# Fitting a minibinder to FliL

Burying a greasy side chain pays, but burying a charge without a partner costs. A binder must manage both on FliL, a flagellar protein from Aliidiomarina, where the site mixes hydrophobic, acidic and basic residues across helices, strands and loops.

Target sequence, possibly one domain of the protein: MRKYVKGALITVMLWILTASVHAQSEQRQVYFAFEPDITTNFVKLDDTRHLGYVRISVQAVVGSVNDLQLLEHHAPLLRDAFIEIFGEAQEGKVRSLTGRDEIRRDCLSRAQELMEQETGREVIENLIFTNYLYQ

Starting 85-residue minibinder: SEEEEEEAIRLAAYARFAANFIFVIRFLRAEGAPPREIEHVARLNRRAARRYIEDPDIPEPVKEALREYLELVDRVLELLREEAQ

Folding the sequences together gives this model.
């Protein structure tokens, strides 16, 4: 009787320690930078003195460090999608704070969709534009 | 004369479109951007120009400039594709 109680306590203690490690690892978030910056331009119809080009630094928030290699493998696909979204955005949208956030949400939604299609997993939690240059 | 004014509008518009496009392509090449991304930007410019040519609100001298601009973009696309081979 006592042998089985000691074994059960050791098993429960090991299970608790394992659960703590898993909980701690699930709190880890990592950032992946899409390098180099994404640059594109717009056909400017109006007579203006500035060029219609934009340069954006994009980072993904990834829920697990184990998914970084998966994201890196598919980065060219995601970069193409971001270029398409930026290139289709109207210049006024790109220059406004509201429009910038709409573009960010569109890029995030598309990236999540593509990663789901390619991997069956929700890899990307969020996107951050860390540098947003317009000229 | 009206013809001279429209010619000036066409030339100014073309110069603006071409300068902006060539600047970005050269900038991307100098930065070492992947060739496929440079080509993607050029294709976006082609698509936008085609869309504006069909827009009834765009003045005809500007559309003429867009047609000339489209020829430039197509030439650059061919050069980019030849370099990839």

All structures and binding effects here are computed, and none has been tested experimentally. Each design makes one mutation in the current lead, initially the starting binder. Residues belong to the binder unless assigned to the target.

## Design 1

Q: Say we mutate Leu44 to Gln. Gain, loss or no real change in predicted binding?

A: A loss. This puts a polar amide on the second helix, but neither version has a reliable placement on FliL, so contacts cannot explain the result.

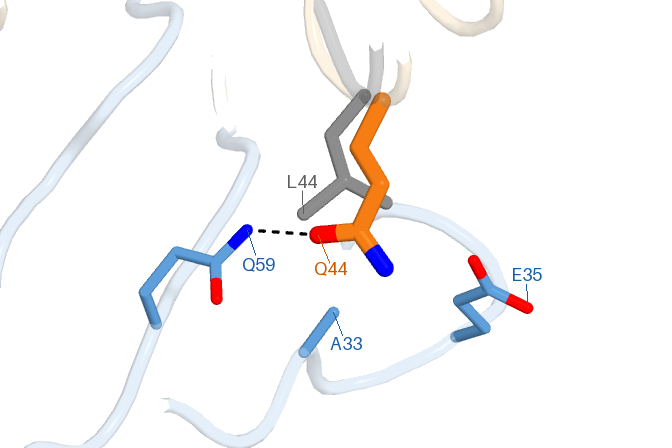
Leu44 to Gln near the target's Ala33, Glu35 and Gln59, with the old binder overlaid on the new pose (old side chain gray, new orange, target blue). Throughout, dashed lines are the polar contacts of just the one model drawn; the text follows the consensus of the predictions, so the two can differ.

## Design 2

Q: Is the Glu37 to Arg variant predicted to bind more or less avidly than the current lead?

A: Less avidly. The mutation reverses a charge on the second helix. Docking is uncertain before and after, leaving the cause unclear.

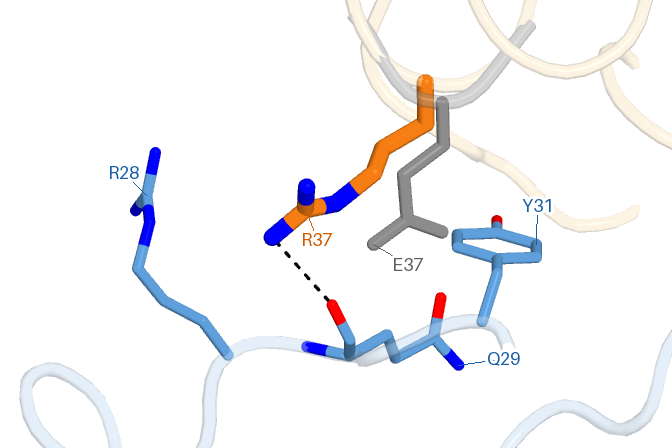
Glu37 to Arg near the target's Arg28, Gln29 and Tyr31, with the old binder overlaid on the new pose.

## Design 3

Q: Ala48 to Leu: keep or toss?

A: Keep; predicted binding improves greatly, and this becomes the current lead. The binder now settles into a credible pose, with Leu48 on the second helix brushing the target's Val43, Gly87 and Glu88. Extra hydrophobic bulk may help seat the helix, though such light contact hardly explains so large a gain.

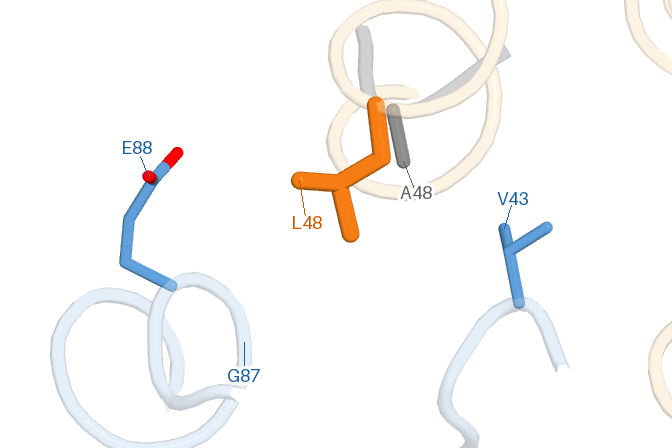
Ala48 to Leu beside the target's Val43, Gly87 and Glu88.

## Design 4

Q: Would Phe17 to Tyr tighten or loosen the modelled grip?

A: Loosen it greatly. Phe17, on the first helix, lies against the target's Val43, Lys44 and Leu45, whereas tyrosine finds no lasting contact. Leu48 gains packing, but Val24 and Leu44 lose some. The added hydroxyl probably suits this greasy spot poorly.

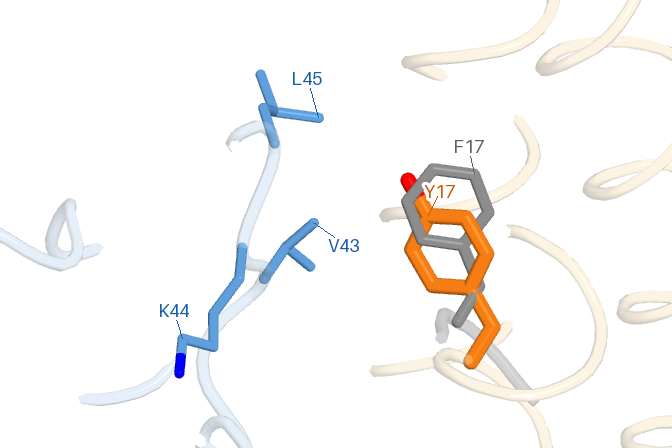
Phe17 to Tyr beside the target's Val43, Lys44 and Leu45.

## Design 5

Q: What does Phe27 to Gln predict for target engagement?

A: Much weaker engagement. The first-helix ring rests on the target's strand residues Thr39 and Arg55, while glutamine only grazes the target's Tyr53 and Arg55. A broad aromatic face likely covers this surface better than a flexible amide.

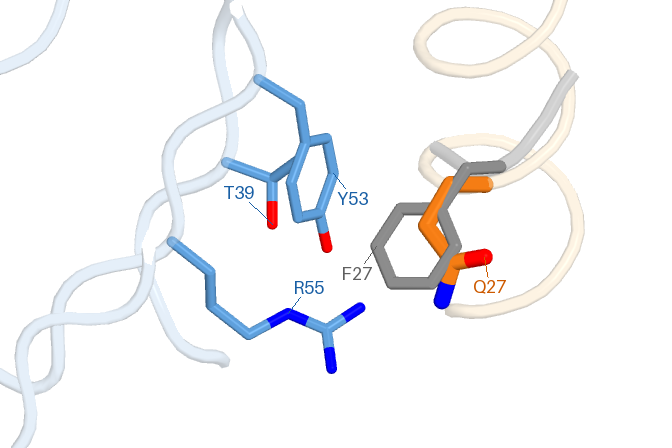
Phe27 to Gln beside the target's Thr39, Tyr53 and Arg55.

## Design 6

Q: How does Asn20 to Gln compare with the current lead in predicted affinity?

A: It falls short. Asn20, on the first helix, hydrogen-bonds to the backbone of the target's Gly52; glutamine bonds to the target's Leu51 backbone instead. Val24, Leu44 and Ile58 all lose packing, suggesting that the longer side chain props the surfaces apart.

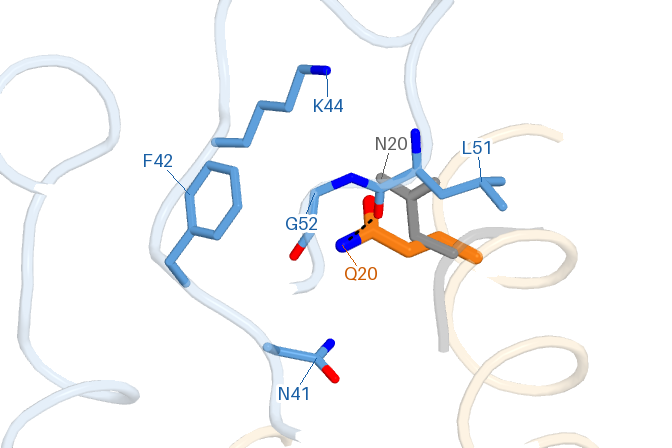
Asn20 to Gln among the target's Asn41, Phe42, Lys44, Leu51 and Gly52.

## Design 7

Q: Suppose we change Tyr52 to Asn. Does computed binding rise, fall or hold?

A: It falls. The second-helix tyrosine covers the target's Val43 and Leu45. Asparagine trades that for a hydrogen bond to the same valine's backbone, apparently a poor exchange for hydrophobic burial.

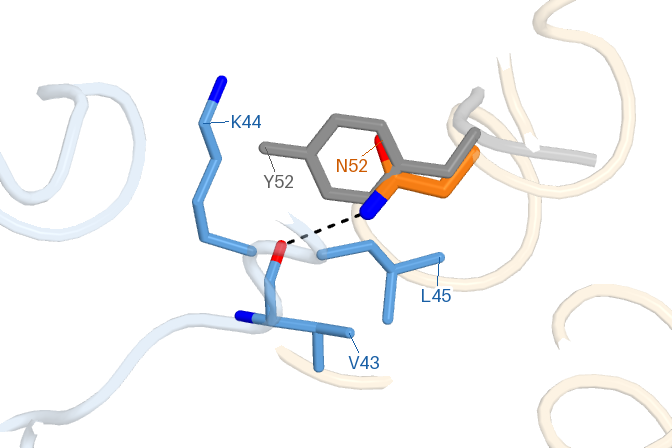
Tyr52 to Asn beside the target's Val43, Lys44 and Leu45.

## Design 8

Q: Should we expect Glu31 to Asp to bind more or less avidly?

A: About equally, so the current lead stays. Glu31, on the first helix, only skims the target's Arg55, and aspartate skims the target's Pro36 and Arg55. With charge preserved and contact so light, length seems to matter little.

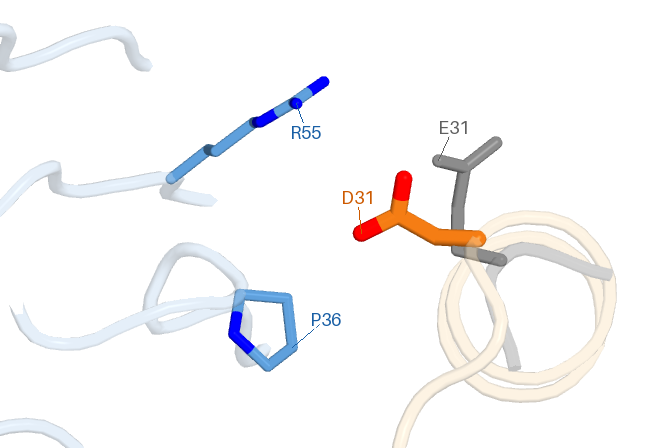
Glu31 to Asp beside the target's Pro36 and Arg55.

## Design 9

Q: Phe23 to Met: worth keeping?

A: No; predicted binding worsens. Phe23, on the first helix, spans the target's Leu51 and Tyr53, but methionine holds only the tyrosine. Both side chains are hydrophobic, so the ring's breadth probably matters.

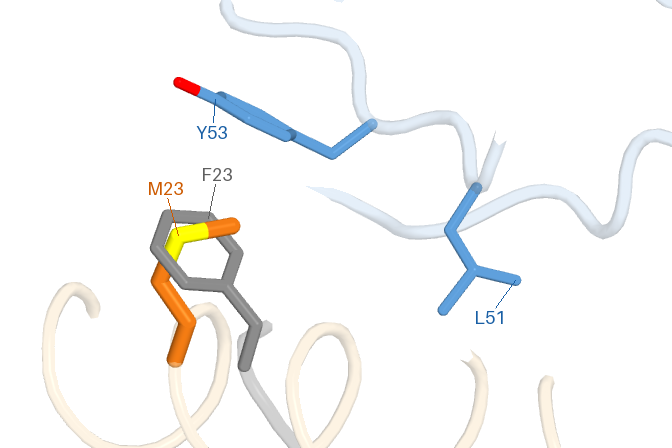
Phe23 to Met beside the target's Leu51 and Tyr53.

## Design 10

Q: Does Arg51 to His firm up or slacken the predicted hold?

A: It slackens it sharply. Arg51 reaches from the second helix to form a salt bridge with the target's Glu88. Histidine makes no persistent contact, presumably because it is shorter and mostly neutral.

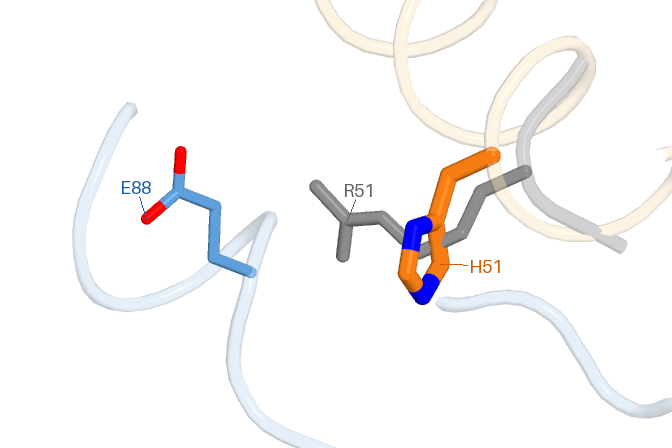
Arg51 to His beside the target's Glu88.

## Design 11

Q: What is the forecast for engagement after Arg36 to Gln?

A: Probably far weaker. Arg36, on the second helix, leans on the target's Pro76, while glutamine loses touch with FliL. New contacts from His40 and Val41 do not compensate. Arginine's reach, and perhaps its charge near the target's Asp80, may account for the difference.

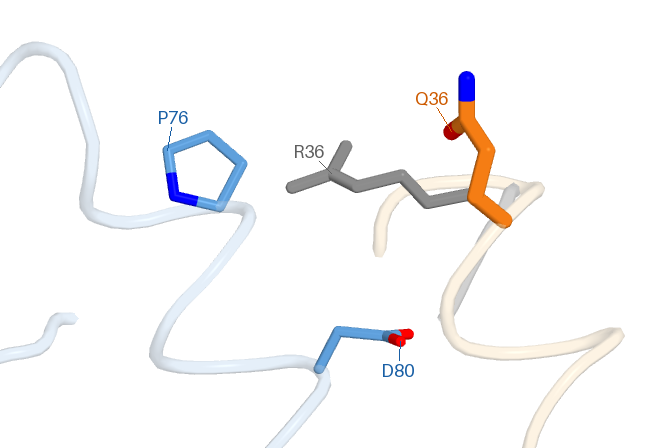
Arg36 to Gln beside the target's Pro76 and Asp80.

## Design 12

Q: Where does His40 to Phe stand against the current lead in computed affinity?

A: Far below it. Either ring on the second helix sits against the target's Asp80, Ile83 and Glu84, but only histidine hydrogen-bonds to that glutamate. Phenylalanine likely covers acidic groups without offering them a partner.

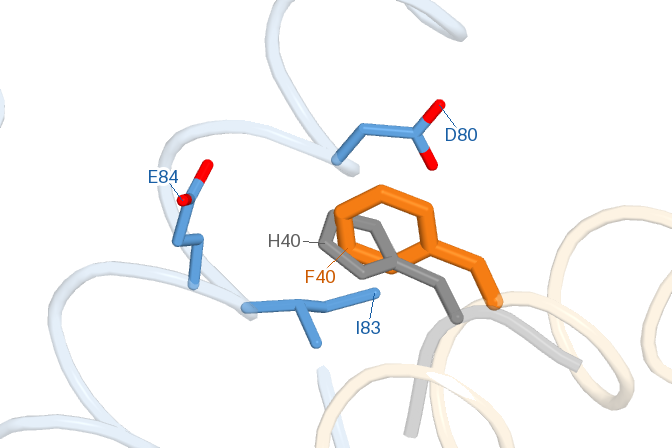
His40 to Phe beside the target's Asp80, Ile83 and Glu84.

## Design 13

Q: Say we mutate Glu37 to Phe. Predicted gain, loss or neither?

A: A large loss. In the current lead, Glu37 forms a salt bridge with the target's Arg79 and nestles against its Ile83. With phenylalanine, the binder has no dependable placement. The acid probably helps anchor this helix.

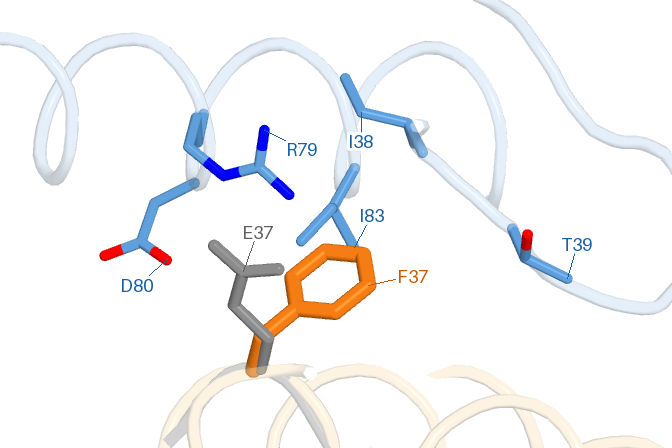
Glu37 to Phe overlaid on the earlier design's pose, near the target's Ile38, Thr39, Arg79, Asp80 and Ile83.

## Design 14

Q: Is His40 to Lys modelled to bind more or less avidly?

A: Much less avidly. Histidine's packing and its hydrogen bond to the target's Glu84 give way to an uncertain pose. Since phenylalanine also fares badly, this position seems to need a ring and hydrogen bonding together, and positive charge is no substitute.

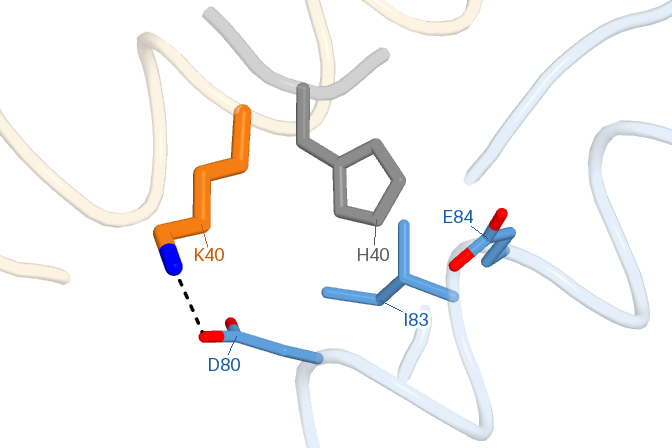
His40 to Lys near the target's Asp80, Ile83 and Glu84.

## Design 15

Q: Arg16 to Glu: keep or discard?

A: Discard; predicted binding worsens greatly. From the first helix, Arg16 hydrogen-bonds to the backbone of the target's Lys44, Leu45 and Asp46 and forms a salt bridge with its Asp47. The variant no longer docks convincingly, plausibly because glutamate cannot donate those bonds and repels the loop's acids.

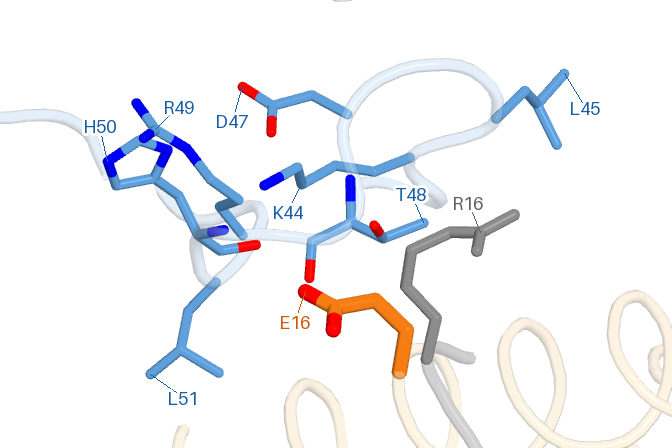
Arg16 to Glu near the target's Lys44, Leu45, Asp47, Thr48, Arg49, His50 and Leu51.

## Design 16

Q: Would Asn20 to Ser tighten or loosen the predicted grip?

A: Tighten it, making this the current lead. Serine keeps the bond to the target's Gly52 backbone and adds bonds to the target's Asn41 side chain and its Phe42 and Leu51 backbones. Arg16, His40 and Leu48 also gain contacts. Given glutamine's loss, a small polar residue appears to fit best.

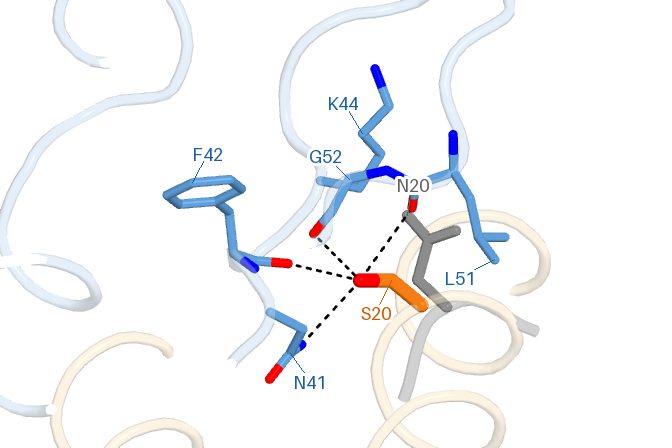
Asn20 to Ser among the target's Asn41, Phe42, Lys44, Leu51 and Gly52.

## Design 17

Q: What does Glu39 to Ala predict for engagement?

A: Probably stronger engagement, and the mutation is kept. Neither residue at this second-helix position makes sustained contact with FliL. Elsewhere, His40 shifts its bond from the target's Asp80 side chain to that residue's backbone, Leu48 settles against the target's Glu88, and Arg47 loses a salt bridge with the target's Glu84. The benefit looks indirect, perhaps from a steadier helix or less negative charge near the target's acids.

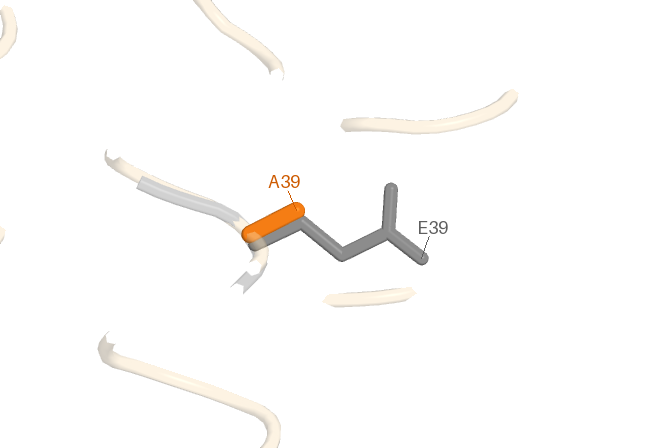
Glu39 to Ala, with no target residue close enough to draw.

## What FliL asks of a binder

The best design combines Ala48 to Leu, Asn20 to Ser and Glu39 to Ala. It has a confidently modelled interface and far better predicted binding than the start.

Final sequence: SEEEEEEAIRLAAYARFAASFIFVIRFLRAEGAPPREIAHVARLNRRLARRYIEDPDIPEPVKEALREYLELVDRVLELLREEAQ

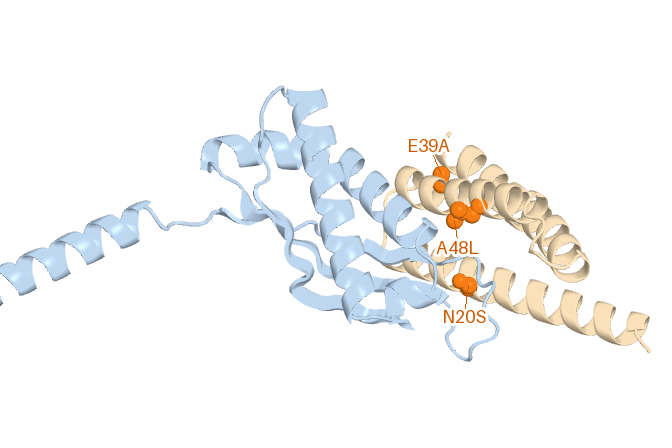
The final complex, with FliL pale blue, the binder pale orange and the mutated side chains as orange spheres.

On the first helix, the predictions favor Arg16 for the target's Lys44 to Asp47 loop and a small hydrogen-bonding Ser20 near the target's Asn41 and Gly52. They also favor phenylalanines at 17, 23 and 27 to cover the neighboring loops and strands.

On the second helix, they favor acidic Glu37 opposite the target's Arg79, the polar ring of His40 by the target's Asp80 and Glu84, and hydrophobic Leu48 and Tyr52 around the target's Val43. Ala39 is preferred although it makes no steady contact. Arginines at 36 and 51 are worth retaining, though neither is a steady contact in the final model, where Arg47 pairs with the target's Glu88.

The changes to avoid, by these predictions, are lengthening residue 20, making the hydrophobic contacts more polar, replacing His40 with a plain ring or a simple cation, and removing the charges that pair with the target.